The target was a polymerase nucleotidyl transferase domain-containing protein from Cyanobacteriota, or possibly a single domain of it. Its binding site was largely helical, with aromatic and aliphatic side chains set among charged ones.

Target sequence: MIKPMTSTPLPLVTREALKVFTQRLVENFAPQKVILFGSQARGDARWDSDADILVVMRFEGSSFEQRLLMLEVGAPSFPVDLLLCKPEAAAQRYGWGDPFIREALDHGEILHG

Starting design, a 63-residue minibinder: SDEEKILIYQIDPTLLNQIYSLKKIKRENPGSDLDDLIDKLIQIEKDVAKAAKKDYGVKDLDN

Folding the sequences together gives this model.
Amino acid sequence: MIKPMTSTPLPLVTREALKVFTQRLVENFAPQKVILFGSQARGDARWDSDADILVVMRFEGSSFEQRLLMLEVGAPSFPVDLLLCKPEAAAQRYGWGDPFIREALDHGEILHG
Amino acid sequence: SDEEKILIYQIDPTLLNQIYSLKKIKRENPGSDLDDLIDKLIQIEKDVAKAAKKDYGVKDLDN
């Protein structure tokens, strides 16, 4: 009776889950932009692919502690590689060729902002 | 160089996710003995961030 789900598992990342995570970030941190990039945005993600997400916002103190708080509050149901930068830094890193910032800004899907 | 900055930016999200995952496991499994491991990983992240600023000039991690 049971169909084997193990041969074709459902994707870990769904658009519904991305929307929930993004909304939680928006409600709690008021980011300027939330951008999906990488394989999820290109449409070539595997079922077990992470979500690559860039958040552009102002924050004080350690980026690491801010991102940890964002994961704790956002509580993603999926694996996420969370990048965070201030608005000025996004322009600077784009200028020197940061491949993550360039991929996000040139080819990413805007989830908020 | 910019290649060195790129390598540093790749390591940081991995540490973040490991620490978050261990904290989640600890919440879901009261009685697990994960505090020392979490503390050690947090210290490693701090040491990596300090080295990135000092040895590679990567100050953008906090920007």
């Amino acid at each position: 009776m049971i169909k084997p789900m193990t041969s074709t598992p459902l994707p870990l990342v769904t658009r519904e889950a991305l929307k929930v995570f993004t909304q939680r970030l928006v409600e709690n941190f008021a980011p300027q932009k939330v951008i999906l990039f990488g394989s999820q945005a290109r449409g070539d993600a595997r079922w077990d692919s992470d979500a690559d997400i860039l958040v552009v916002m102002r924050f004080e103190g350690s980026s690491f502690e801010q991102r940890l708080l964002m994961l704790e509050v956002g509580a993603p149901s999926f694996p996420v590689d969370l990048l965070l930068c201030k608005p000025e830094a996004a322009a600077q890193r784009y200028g020197w060729g940061d491949p993550f910032i360039r991929e996000a800004l040139d080819h990413g899907e805007i989830l908020h902002g | 160089s910019d290649e060195e900055k790129i390598l540093i930016y790749q390591i940081d999200p991995t540490l973040l996710n490991q620490i978050y995952s261990l904290k989640k496991i600890k919440r879901e499994n009261p009685g697990s003995d994960l505090d020392d491991l979490i503390d050690k990983l947090i210290q490693i992240e701090k040491d990596v961030a300090k080295a990135a600023k000092k040895d590679y000039g990567v100050k953008d991690l906090d920007n």

The binder's first helix supplied most of the interface. Its Leu16, Ile19 and Tyr20 covered a hydrophobic patch formed by target Phe64, Leu68 and Leu71, while its Tyr9 lay against target Arg93 and Trp96. All structures and binding effects described here were computed, and would need experiments to confirm them.

## Round 1: positions 10 and 20

Changing binder glutamine 10 to phenylalanine and tyrosine 20 to valine was predicted to be harmful. Gln10 had rested on target Phe100, and Tyr20 on target Leu68, Leu71 and Glu72. A short valine may have covered less of that surface, but no reliable complex emerged, and neither edit was kept.

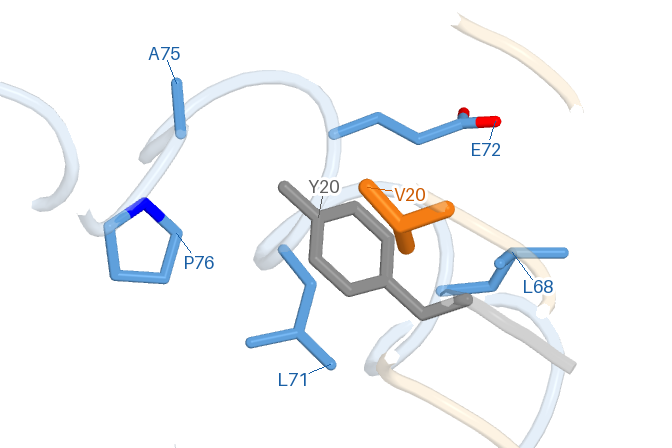
Tyrosine 20 (gray) to valine (orange), with target Leu68, Leu71 and Glu72 in blue. These views use one predicted model apiece and draw its polar contacts as dashes; the description keeps to bonds found in a majority of the models.

## Round 2: positions 2 and 16

With aspartate 2 changed to glutamate and leucine 16 to tyrosine, the binder came out far behind the start in the prediction. Asp2 had only grazed target Trp96, whereas Leu16 had nestled among target Phe64, Arg67, Leu68 and Leu71. Burying a hydroxyl there may have been costly, although the variant could not be placed with confidence.

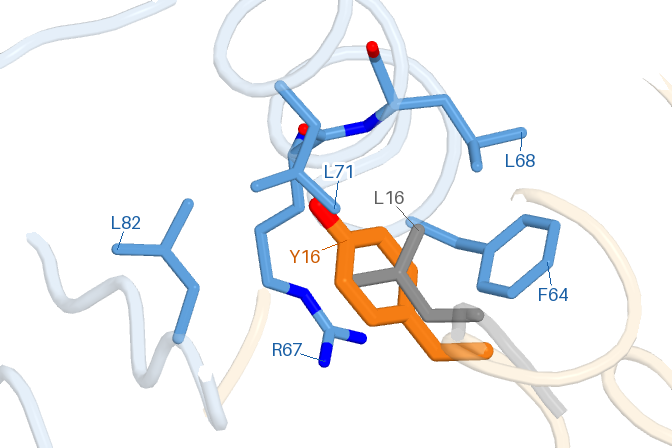
Leucine 16 to tyrosine, beside target Phe64, Arg67, Leu68 and Leu71.

## Round 3: positions 20 and 61

Tyrosine 20 to leucine, paired with leucine 61 to tyrosine, was predicted to be very harmful, so the starting design stayed. The pair removed a ring from target Leu68, Leu71 and Glu72 and enlarged a binder loop residue that had scarcely reached target Ser63. Without a dependable model of the complex, the cause remained open.

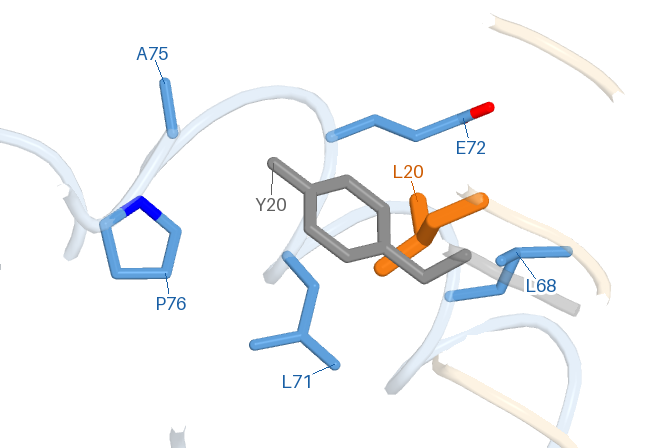
Tyrosine 20 to leucine, near target Leu68, Leu71 and Glu72.

## Round 4: position 17

After the edit of asparagine 17 to arginine, the binder was predicted to bind more tightly. Asn17, on the first helix, had hydrogen-bonded to target Asp81 and the backbone of target Val80. Arginine instead formed salt bridges with target Asp50 and Asp81 and lay along target Pro79, Val80 and Asp81. A long, positive side chain apparently suited this acidic region, and Arg17 was carried forward.

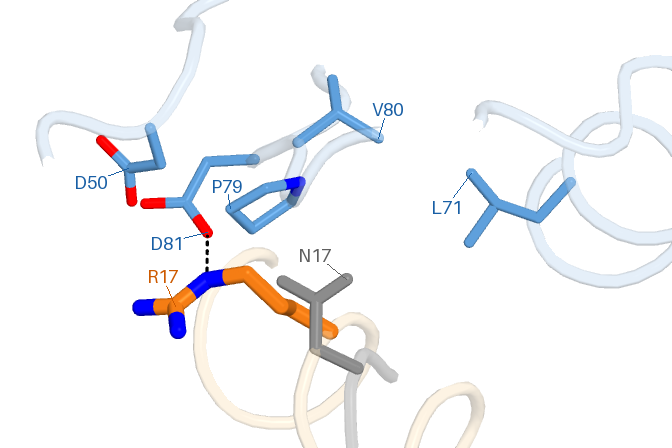
Asparagine 17 to arginine, with target Asp50, Pro79, Val80 and Asp81.

## Round 5: position 16

Leucine 16 to phenylalanine came out behind the best design so far in the prediction and was set aside. The ring touched the same target residues as leucine, but binder Arg17 lost its salt bridge to target Asp50, and binder Ile6 left target Phe100. Accommodating the larger side chain may have disturbed the helix's fit.

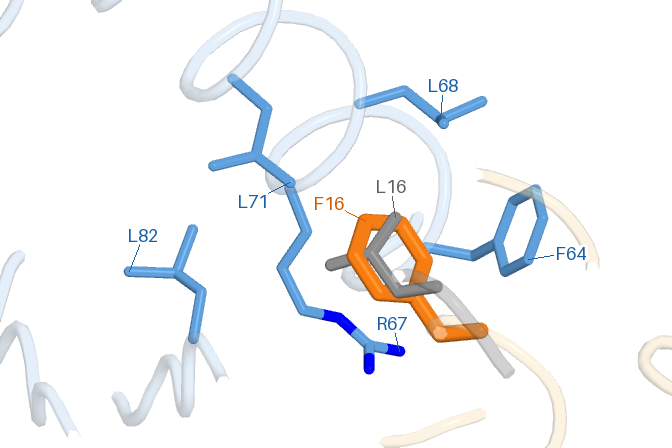
Leucine 16 to phenylalanine, among target Phe64, Arg67, Leu68 and Leu71.

## Round 6: positions 13 and 16

Proline 13 to aspartate, together with leucine 16 to phenylalanine, was predicted to be helpful. Pro13 had touched target Asp81 and Leu83; aspartate kept the leucine contact and added a salt bridge to target Arg67. Since Phe16 alone had fallen behind, the gain pointed to Asp13, perhaps through charge pairing or the removal of a proline from the helix. Both edits were kept.

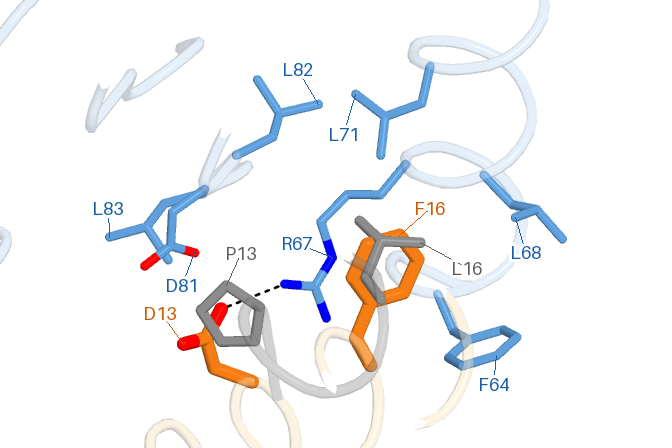
Proline 13 to aspartate and leucine 16 to phenylalanine, with target Phe64, Arg67, Asp81 and Leu83.

## Round 7: positions 16 and 45

A variant changing phenylalanine 16 to asparagine and glutamate 45 to valine was predicted to bind far more weakly and was dropped. Both original residues had contacted target Phe64, Glu45 from the binder's second helix. The new binding arrangement was uncertain, but a small polar amide was plausibly a poor match for the hydrophobic patch.

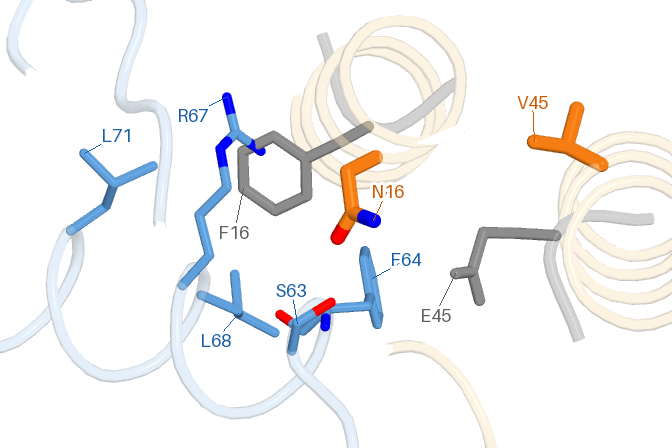
Phenylalanine 16 to asparagine and glutamate 45 to valine, near target Ser63, Phe64 and Leu68.

## Round 8: position 16

Phenylalanine 16 to tyrosine came out far behind in the prediction. The ring still met target Phe64, Arg67, Leu68 and Leu71, although binder Lys23 lost touch with target Leu68. The only chemical difference was a hydroxyl, which probably gave up water without finding a hydrogen-bond partner. Phe16 stayed.

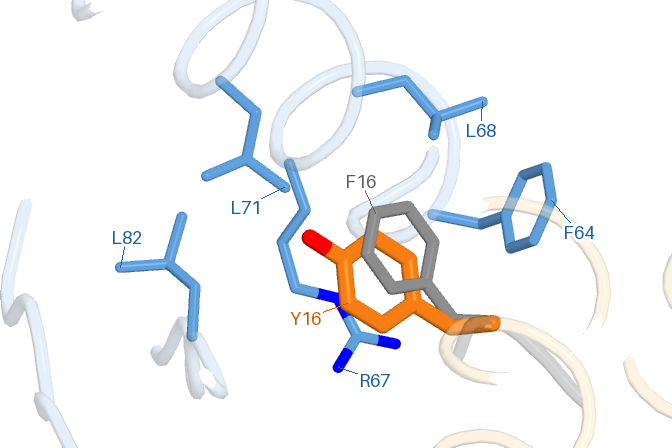
Phenylalanine 16 to tyrosine, among target Phe64, Arg67, Leu68 and Leu71.

## Round 9: positions 19 and 23

Changing isoleucine 19 to lysine and lysine 23 to arginine was predicted to be strongly harmful, and neither edit was retained. Ile19 had leaned on target Phe64, and Lys23 on target Leu68. A new charge beside the hydrophobic patch was a possible cause, though there was no trustworthy structure to show it.

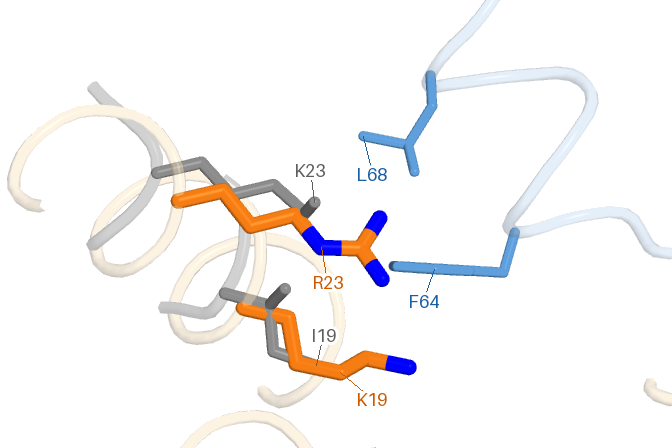
Isoleucine 19 to lysine and lysine 23 to arginine, beside target Phe64 and Leu68.

## Round 10: positions 12 and 23

Aspartate 12 to glutamate, with lysine 23 to leucine, came out ahead in the prediction, and both entered the best design so far. Glu12 preserved the salt bridge to target Arg67, while Leu23 made less contact with target Leu68 than lysine had. The longer acid may have reached its partner more comfortably, but the contacts offered no clear explanation.

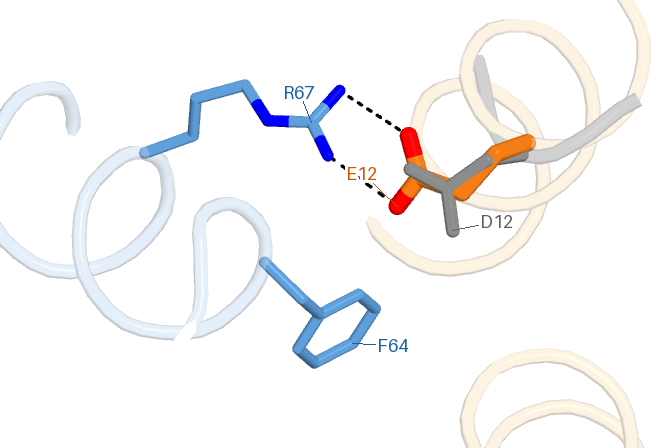
Aspartate 12 to glutamate, with target Phe64 and Arg67.

## Round 11: positions 19 and 45

With isoleucine 19 changed to leucine and glutamate 45 to phenylalanine, the binder was predicted to bind much more weakly. Leu19 kept the contact with target Phe64 and added target Leu68, but Phe45 only brushed target Phe64, against which glutamate had packed. Extra hydrophobic contact was evidently no guarantee of improvement, and the pair was discarded.

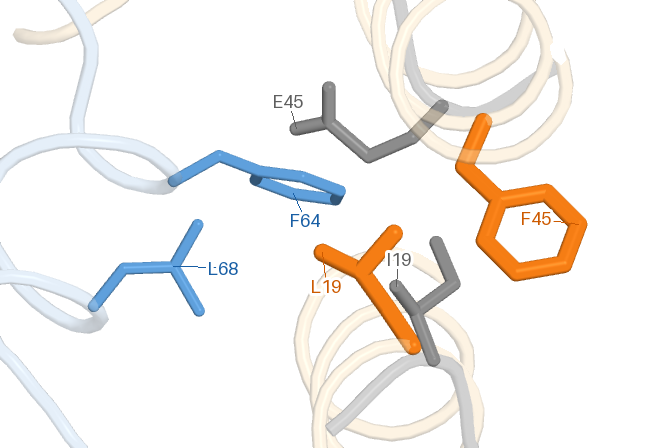
Isoleucine 19 to leucine and glutamate 45 to phenylalanine, near target Phe64 and Leu68.

## Round 12: positions 9 and 45

Tyrosine 9 to glutamine and glutamate 45 to alanine were together predicted to be very harmful and were not kept. They removed a ring from target Arg93 and Trp96 and shortened a side chain that had met target Phe64. Either loss could have mattered, and the variant's placement was unresolved.

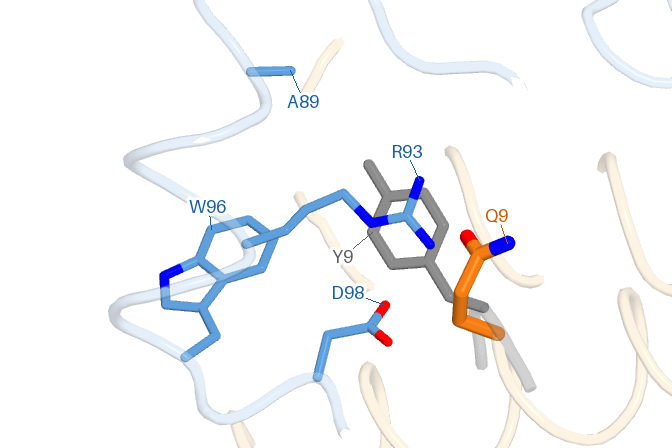
Tyrosine 9 to glutamine, beside target Arg93 and Trp96.

## Round 13: position 61

Leucine 61 to lysine came out far behind in the prediction, so leucine remained. This loop position exchanged a glancing contact with target Ser62 and Ser63 for one with target Lys86, and binder Asp2 lost a hydrogen bond to target Trp96. Repulsion between the lysines was conceivable, but such faint contacts did not explain so large an effect.

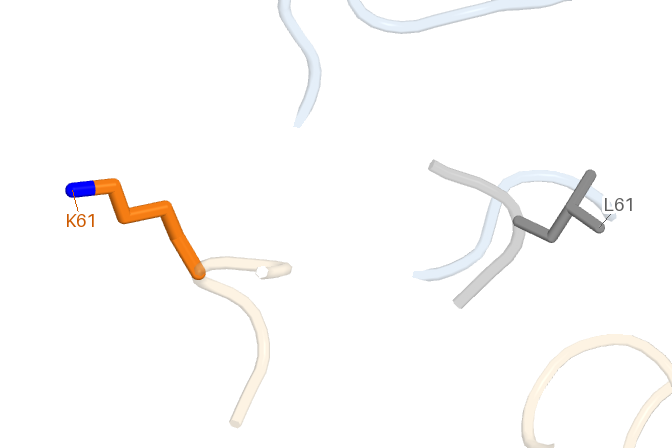
Leucine 61 to lysine, with the earlier binder superimposed on the new pose.

## Round 14: positions 2 and 16

Aspartate 2 to valine, with phenylalanine 16 to valine, was predicted to be harmless but brought no gain, and was not adopted. Val2 still touched target Trp96 without the hydrogen bond, and Val16 reached only target Phe64 and Arg67. New contacts from binder Ile19 to target Leu68 and binder Tyr20 to the backbone of target Leu71 may have compensated.

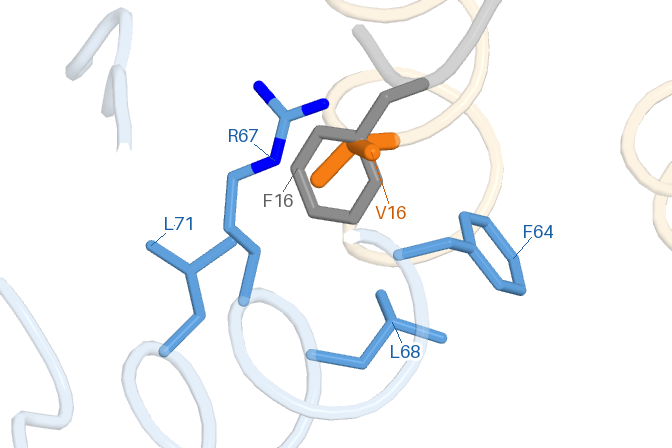
Phenylalanine 16 to valine, with target Phe64, Arg67, Leu68 and Leu71.

## Round 15: positions 9 and 16

The variant changing tyrosine 9 to phenylalanine and phenylalanine 16 to leucine was predicted to bind far more weakly and was dropped. Both positions kept their target neighbours, but binder Asp2 lost its hydrogen bond to target Trp96, and binder Glu12 its salt bridge to target Arg67. Round 14 had tolerated those same losses, so the contacts left this result unexplained.

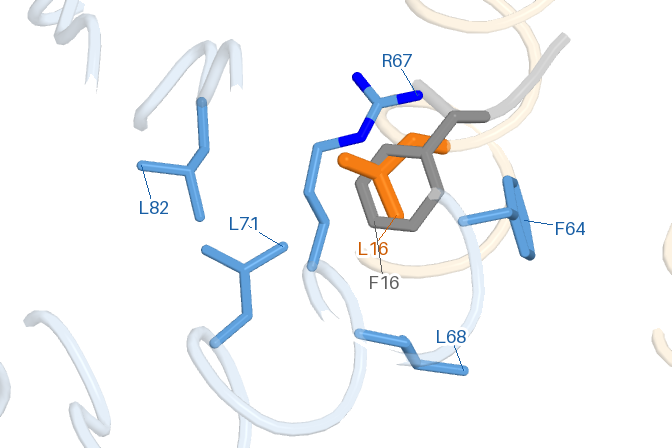
Phenylalanine 16 to leucine, among target Phe64, Arg67, Leu68 and Leu71.

## Round 16: position 9

Tyrosine 9 to aspartate was predicted to be harmful, and tyrosine was retained. Its ring had rested on target Arg93 and Trp96, whereas aspartate found no stable partner. The binder shifted, and its Asp2 and Lys5 also left target Trp96, suggesting that the ring had helped anchor this end of the helix.

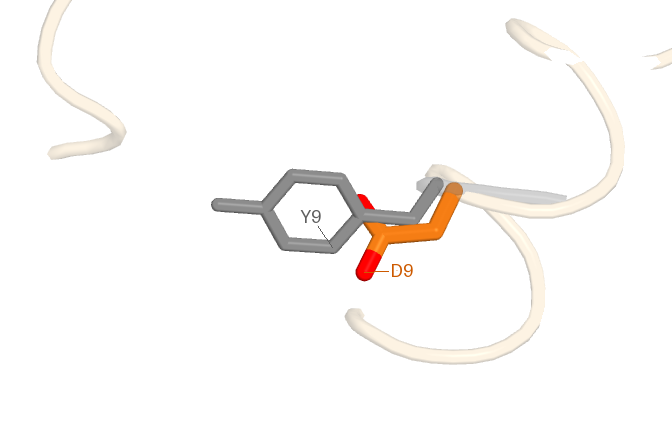
Tyrosine 9 to aspartate, with the earlier binder superimposed on the new pose.

## The final design

The best design overall carried Glu12, Asp13, Phe16, Arg17 and Leu23. It came out far ahead of the start in the prediction, with a confidently modelled interface.

Final sequence: SDEEKILIYQIEDTLFRQIYSLLKIKRENPGSDLDDLIDKLIQIEKDVAKAAKKDYGVKDLDN

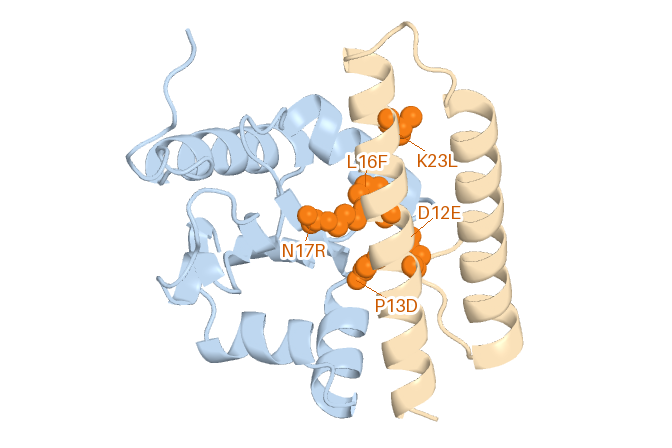
The final complex, with the target pale blue, the binder pale orange and side chains that differ from the start as orange spheres.

## What the predictions favored

The predictions favored a helix combining hydrophobic packing with complementary charges. Acids at binder positions 12 and 13 paired with target Arg67. Arginine at binder position 17 suited the region around target Asp81, although in the final model it packed there without its earlier salt bridges.

Binder position 16 did best with a nonpolar side chain facing target Phe64, Leu68 and Leu71, supported by binder Ile19, Tyr20 and Glu45; its preferred size depended on the accompanying edits. At binder position 9, tyrosine was favored against target Arg93 and Trp96.

The clearest things to avoid in the binder were tyrosine at 16, aspartate at 9 and lysine at 61. Replacements at 19, 20 and 45 also fared poorly in the predictions, but were tested only in pairs, which left their individual effects uncertain.